# Shaping a minibinder against a HEAT repeat domain-containing protein

The target, a HEAT repeat domain-containing protein from a Caldilineaceae bacterium: MTTHSLSTLEEEFTTELMATYIEAKRSCRYNATYLLQMLTDLGGVATAKRLLASDNPAAGLTTLWECGRLDLSVEAKVLLPAFVALFTEEERAVARERLKAFGYTV

The starting design, an 85-residue minibinder: ETPEEKQKKKERELRVLFARLLEELKGMSNKEIIDSIETFFEFLRQFKITAEEFPEVMALIKKIEKELEKIYKEAKRKLKEEEAQ

Here is the predicted structure of the unmutated complex.
Amino acid sequence: MTTHSLSTLEEEFTTELMATYIEAKRSCRYNATYLLQMLTDLGGVATAKRLLASDNPAAGLTTLWECGRLDLSVEAKVLLPAFVALFTEEERAVARERLKAFGYTV
Amino acid sequence: ETPEEKQKKKERELRVLFARLLEELKGMSNKEIIDSIETFFEFLRQFKITAEEFPEVMALIKKIEKELEKIYKEAKRKLKEEEAQ
């Protein structure tokens, strides 16, 4: 099985989250400055794992839900099939449960 | 991760994000184009904070800004024409 490099996939996830930051700012007027700081400091995968490990769900889910854009959440991006190799089953389960609490189909 | 590797990574990030923006603009109204480019300028302002030590990244940012400024001015001109009937 050839690896299309985990580092390449990690970079793709990072740019996906940066694009998500830009779109949330544009369409929801949601400036997730803390997310951008973490992305530039840690990269996308470490940022997502840190947010999933948090006991306090990010206030951003409520904001994105109010805007009708839960598809822009870190949780939704973690669950994209393209990125399944980056996260454990436990991490993906946390993302699913948070999104289900807002009625988002996963 | 070496400084050179960090610089190349930031360049790739910007190139991907800029390419995505340009593709998205193709289906937008002039007002949407203006909003999207203004948002991207704000992102670039914040991205520069992490990139100041990387001259190749800063040069790429300047090139992107110049290209976006052209599109931005054209969209503003067209929007003004639409409003004038």

The site is mostly helical. The target presents nonpolar surface at Met18, Ala19, Tyr21, Ile22 and Leu36, along with threonines at 14, 15 and 40, acidic Glu11 and Glu16, and basic Lys25 and Arg26. The binder meets it with helices 1 and 2.

All structures and binding outcomes here are computed, and none comes from an assay. Each variant is compared with the parent, the best design up to that point.

## 1. E13I

One would expect the E13I variant to bind the target more tightly than the parent. In binder helix 1, Glu13 lies against target Thr15 and Met18. Isoleucine keeps Thr15 and trades Met18 for Glu11 and Thr14, while binder Leu17 also gains Thr15. A nonpolar side chain plausibly suits the threonine methyl groups, and it removes a negative charge near target Glu11. This variant becomes the parent.

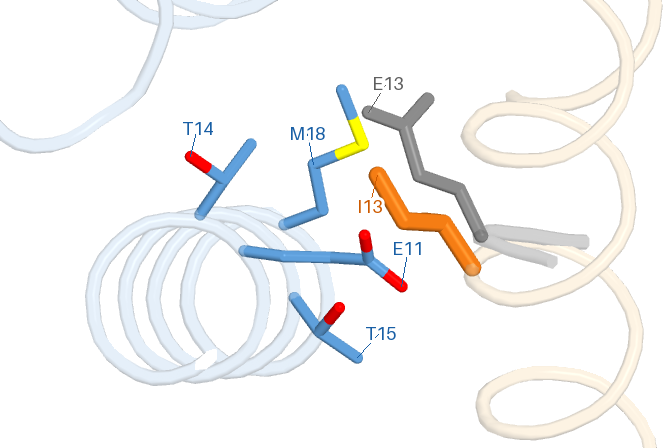
E13I beside target Glu11, Thr14, Thr15 and Met18, with the old side chain gray, the new one orange and target residues blue. Each close-up shows one of several predicted models, with close polar atoms joined by dashes; only those that persist from model to model count as bonds in the text.

## 2. I13L + I34V + Q46M

Once I13L + I34V + Q46M is made, the binder is predicted to grip the target more loosely. Binder Leu13 retains only target Thr14. In helix 2, Met46 extends the glutamine's contact with target Leu36 to Gln37 and Thr40, while position 34 makes no steady contact in either form. The pose shifts, drawing the binder off target Ala19 and rearranging its contacts with Glu11 and Arg26. Poorer fit at position 13 may outweigh the methionine's added reach. The parent stands.

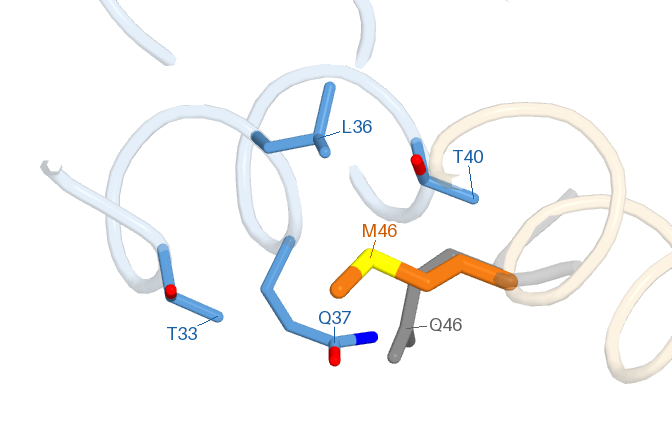
Q46M near target Thr33, Leu36, Gln37 and Thr40, with the old binder laid onto the new pose.

## 3. K9M

If the binder is given K9M, it is predicted to bind the target about as well as before. Lys9 in binder helix 1 rests against target Glu11, and methionine does the same. Both side chains are long and flexible, which suggests that the lysine's charge contributes little here. Lys9 is retained.

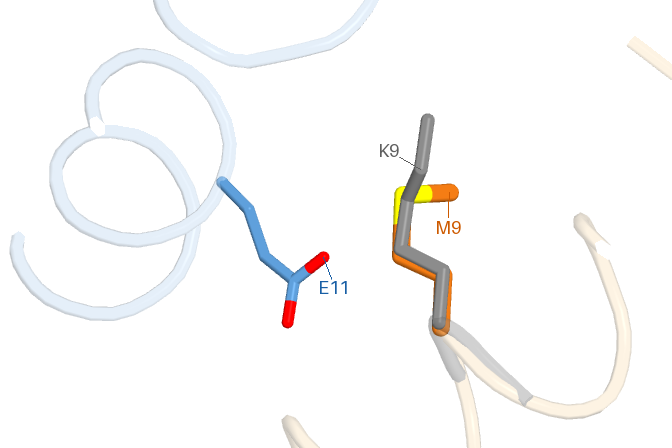
K9M beside target Glu11.

## 4. K9Y

One would expect the K9Y variant to bind far more weakly than the parent. Binder Tyr9 keeps the contact with target Glu11 and adds a hydrogen bond to Thr14. However, binder Ile13, one helical turn away, loses target Glu11 and Thr15. The rigid ring appears to disturb that packing at a cost the hydrogen bond cannot repay. The mutation is discarded.

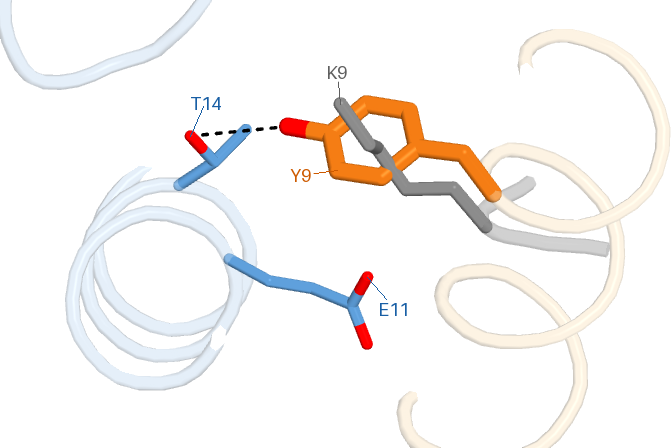
K9Y beside target Glu11 and Thr14.

## 5. F43M

With F43M, the binder is predicted to hold the target more loosely. Phe43 in binder helix 2 spans target Met18, Tyr21, Ile22 and Leu36. Methionine misses Tyr21, and nearby the binder loses the packing of Thr39 on target Arg26 and of Glu42 on target Lys25. A broad, flat ring seems to fill this hydrophobic patch better than a slender chain. Phe43 stays.

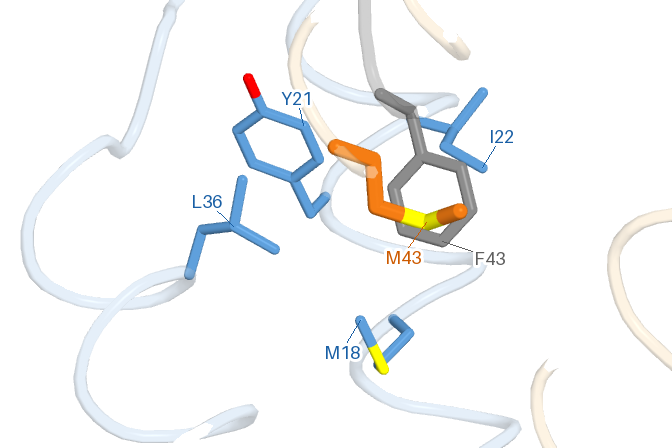
F43M among target Met18, Tyr21, Ile22 and Leu36.

## 6. L17T + T39Y + F47Y

Given L17T + T39Y + F47Y, the binder is expected to bind much worse. Leu17 in binder helix 1 covers target Thr15, Met18, Ala19 and Ile22, a surface that the shorter threonine only grazes. Binder Tyr39 keeps target Lys25 and Arg26, and binder Tyr47 adds target Thr40 to Met18. Binder Ile13 also slips off target Glu11 and Thr15. Lost hydrophobic cover at position 17 is a reasonable suspect, though the tyrosines may contribute. None of these mutations is kept.

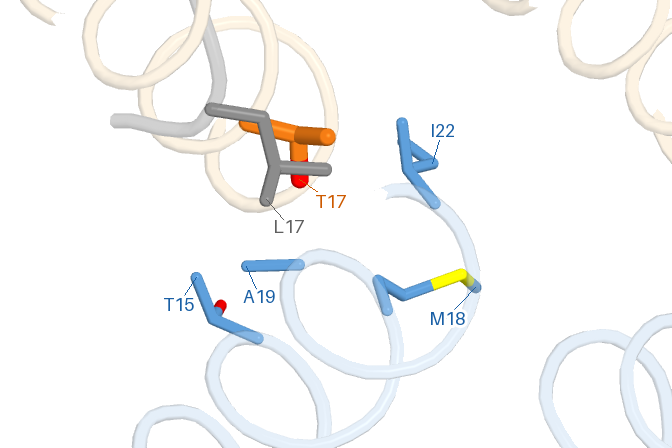
L17T facing target Thr15, Met18, Ala19 and Ile22.

## 7. R12Y + R20N + F47L + T50N

One would expect R12Y + R20N + F47L + T50N to weaken binding greatly. In the parent, binder Arg12 and Arg20 form salt bridges with target Glu11 and Glu16, while binder Phe47 and Thr50 meet target Met18 and Thr40. The variant has no reliably modelled placement, so its contacts cannot explain the result. Removing both charge pairs while altering helix 2 may be too much at once. The parent is unchanged.

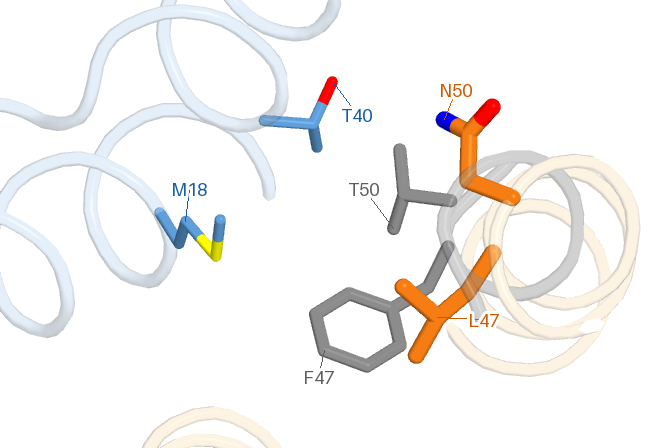
T50N and F47L near target Met18 and Thr40, with the variant laid onto the parent's pose.

## 8. V16L + L17S + D35Y + F40W

Once V16L + L17S + D35Y + F40W is made, the predicted grip is far looser. Binder position 16 moves from target Thr15 to Glu11, and Ser17 only brushes target Thr15 and Met18. In binder helix 2, Tyr35 lies against target Arg26 and hydrogen-bonds to its backbone, while Trp40 keeps target Ile22. Binder Lys10 gains a salt bridge to target Asp41, but binder Lys9 and Ile13 lose packing. The new polar contacts seem unable to replace the nonpolar ones along helix 1. The variant is set aside.

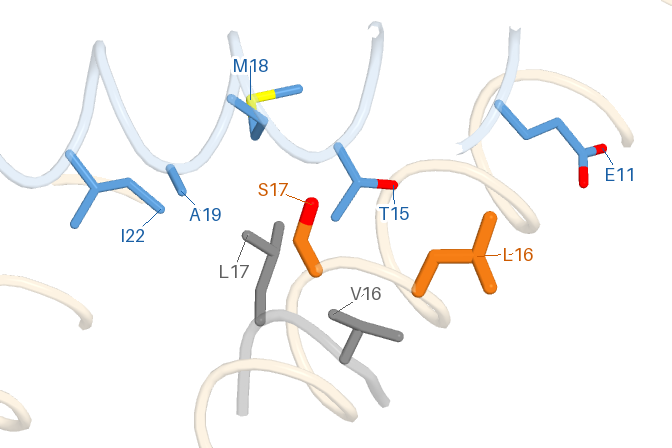
L17S and V16L near target Glu11, Thr15, Met18, Ala19 and Ile22.

## 9. K10F + F47M + K63E

If the binder is given K10F + F47M + K63E, it is predicted to bind better. Binder Lys10 scarcely reaches target Thr40, whereas Phe10 packs against both Thr40 and Met18. Binder position 47 shifts from target Met18 to Thr40, and binder Lys6 gains a hydrogen bond to the Thr40 backbone. Position 63, in binder helix 3, has no steady contact before or after. The ring and the flexible methionine may together cover this surface more fully, although their effects are not separated. All three mutations pass into the new parent.

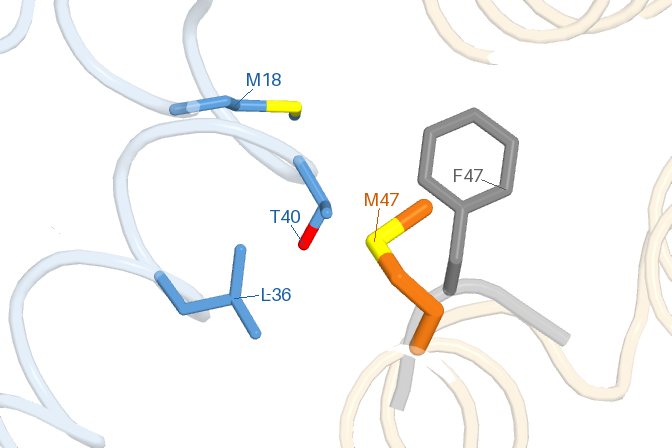
F47M near target Met18, Leu36 and Thr40.

## 10. K9A + R12M + I13V + L17I

One would expect the K9A + R12M + I13V + L17I variant to bind far more weakly. Binder Ala9 hardly reaches target Glu11, Met12 gives up the salt bridge to it, and Val13 loses it as well. Binder Ile17 keeps target Thr15 and Met18 but misses Ala19. Binder Phe10 gains target Leu39, yet the general retreat of helix 1 probably matters more. The parent stands.

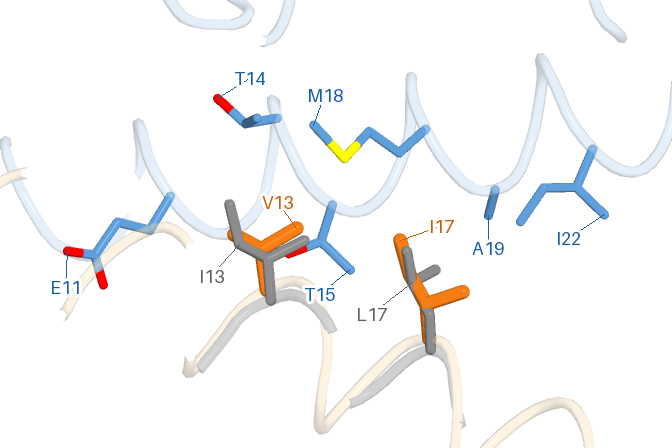
L17I and I13V facing target Glu11, Thr14, Thr15, Met18, Ala19 and Ile22.

## 11. V16A + R20A + F43L

With V16A + R20A + F43L, the binder is expected to grip much more loosely. Binder Ala16 only skims target Thr15, and Ala20 cannot form the salt bridge to target Glu16. Binder Leu43 keeps target Ile22 and Leu36 but loses Met18 and Tyr21. The hydrogen bond from binder Lys6 also disappears. Every mutation shrinks a contacting side chain, so the cost may be spread across both helices. None is carried forward.

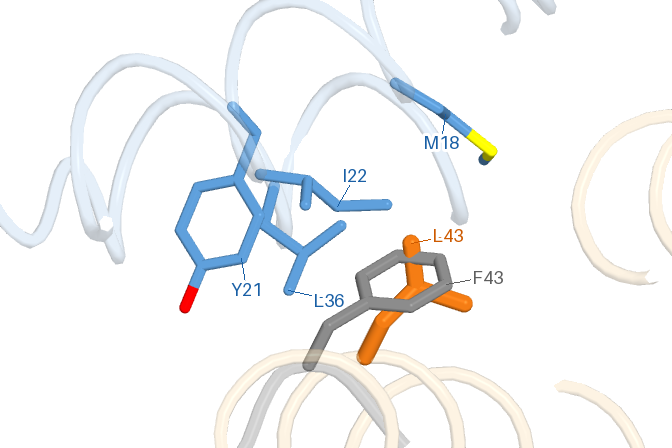
F43L among target Met18, Tyr21, Ile22 and Leu36.

## 12. K6R + Q46E + T50L + A51L

Given K6R + Q46E + T50L + A51L, the binder is predicted to bind better. Binder Glu46 keeps target Leu36, packs against and hydrogen-bonds to Tyr21, and forms a salt bridge with Lys25. Binder Leu50 reaches beyond target Thr40 to Leu36 and Gln37. Binder Arg6 preserves the hydrogen bond to the target Thr40 backbone, and Leu51 makes only glancing contact with that residue. Target Met18 passes from binder Phe43 to Met47.

A complementary charge at 46 and broader nonpolar cover at 50 are plausible sources of the gain, though neither is tested alone. This variant becomes the parent.

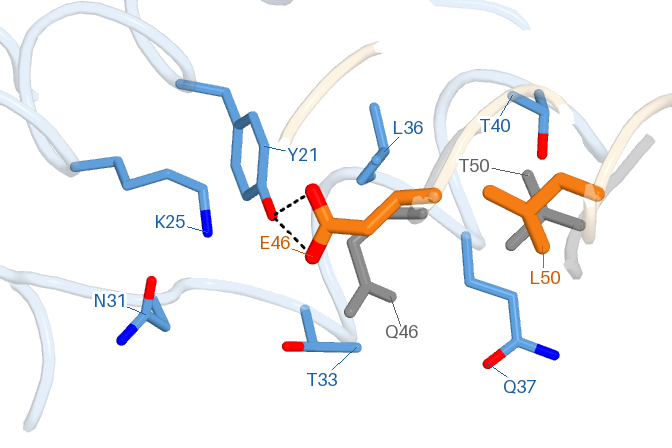
Q46E and T50L near target Tyr21, Lys25, Leu36, Gln37 and Thr40.

## 13. R12F + I13R + L17E + E46R

One would expect R12F + I13R + L17E + E46R to bind far more weakly than the parent. No dependable pose emerges, so any explanation rests on the parent's contacts. The binder gives up its salt bridge to target Glu11, places charges at the nonpolar packing positions 13 and 17, and turns position 46 positive beside target Lys25. The variant is discarded.

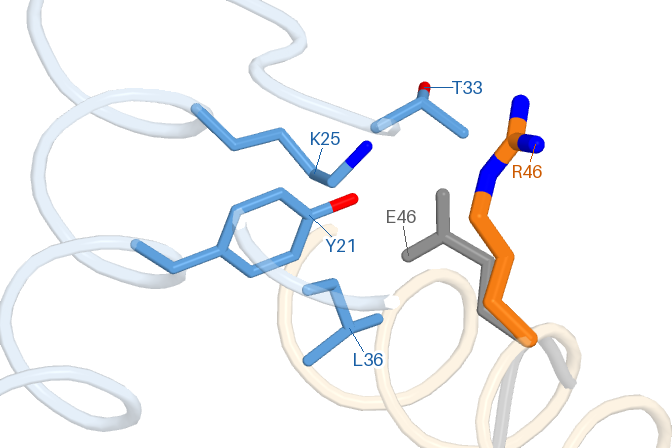
E46R near target Tyr21, Lys25, Thr33 and Leu36, with the variant laid onto the parent's pose.

## 14. K9F + L17H + R20A

Once K9F + L17H + R20A is made, the predicted hold on the target is much looser. Binder His17 keeps all of leucine's partners and adds a hydrogen bond to the backbone of target Thr15, but burying a polar ring there may be costly. Binder Ala20 loses the salt bridge to target Glu16. Binder Phe9 touches target Glu11 and Thr14 as binder Ile13 leaves them for Met18, recalling the disturbance seen with K9Y. The parent is retained.

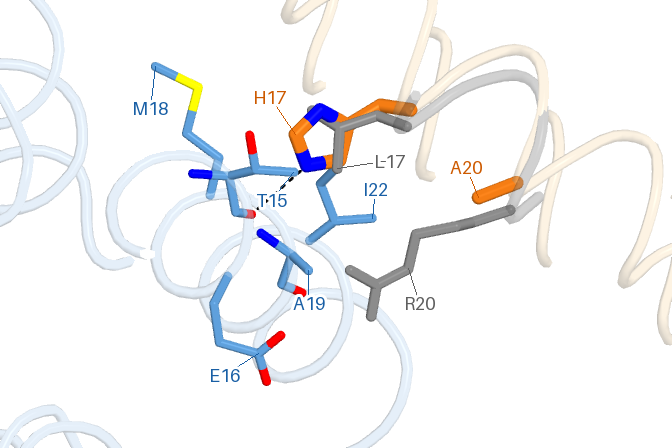
L17H and R20A near target Thr15, Glu16, Met18, Ala19 and Ile22.

## 15. R12F + I13Y + E46D

If the binder is given R12F + I13Y + E46D, it is expected to bind about as well as the parent. Binder Phe12 loses the salt bridge to target Glu11, but Tyr13 hydrogen-bonds to that glutamate and packs against it, Thr14 and Met18. Binder Asp46 preserves the hydrogen bond to target Tyr21 and the salt bridge to Lys25, while binder Leu50 loses target Thr40. Gains and losses may cancel, and Arg12 appears dispensable in this setting. The parent stays.

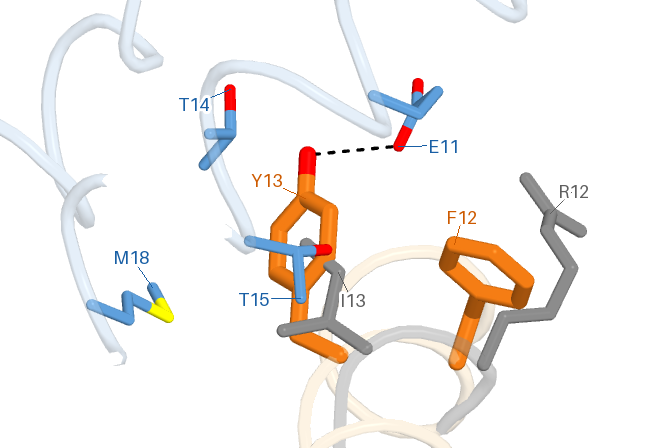
I13Y and R12F beside target Glu11, Thr14, Thr15 and Met18.

## 16. L17R + F43M + L51H

One would expect the L17R + F43M + L51H variant to bind far more weakly. It finds no trustworthy pose, so its contacts are unknown. Binder Arg17 would bring a charge to the nonpolar surface around target Met18 and Ile22, and F43M alone has already lowered predicted binding. Binder position 51 is marginal in the parent, leaving the histidine's role unclear. These mutations are not kept.

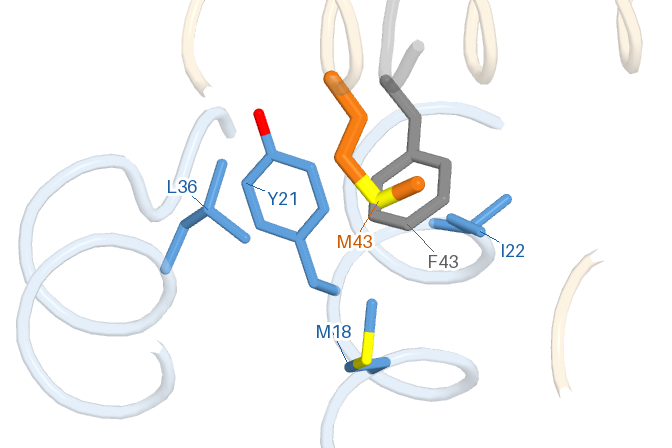
F43M near target Met18, Tyr21, Ile22 and Leu36.

## The final design

The best design is variant 12: ETPEERQKKFERILRVLFARLLEELKGMSNKEIIDSIETFFEFLREMKILLEEFPEVMALIKEIEKELEKIYKEAKRKLKEEEAQ

It carries K6R + K10F + E13I + Q46E + F47M + T50L + A51L + K63E. Its interface is modelled with confidence, and it is predicted to bind far better than the starting design.

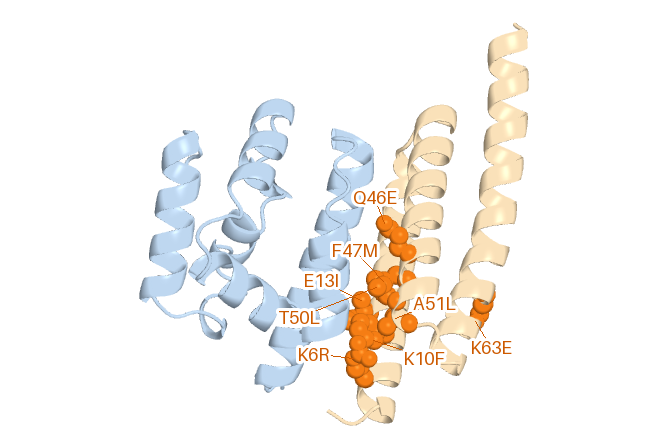
The whole final complex, with the target pale blue, the binder pale orange and side chains that differ from the start as orange spheres.

## What this target wants

The predictions favor a nonpolar center, with binder Leu17 over target Thr15, Met18, Ala19 and Ile22, and binder Phe43 against target Tyr21, Ile22 and Leu36. Every variant replacing either fares worse, although Leu17 is only ever changed alongside other mutations. At binder position 13, isoleucine is favored over glutamate, and tyrosine is tolerated in one combination. Binder Phe10, Met47 and Leu50, each introduced within a group, extend the cover toward target Thr40.

Around this center, the predictions favor matched charges: an acidic binder residue at 46 for target Tyr21 and Lys25, and probably binder Arg20 for target Glu16. Binder position 9 suits a flexible lysine or methionine.

They disfavor aromatic rings at binder position 9 and loss of the ring at 43. With less certainty, they also disfavor small, polar or charged residues at 17 and a positive charge at 46. A new hydrogen bond is not enough to improve predicted binding when the packing beside it gives way.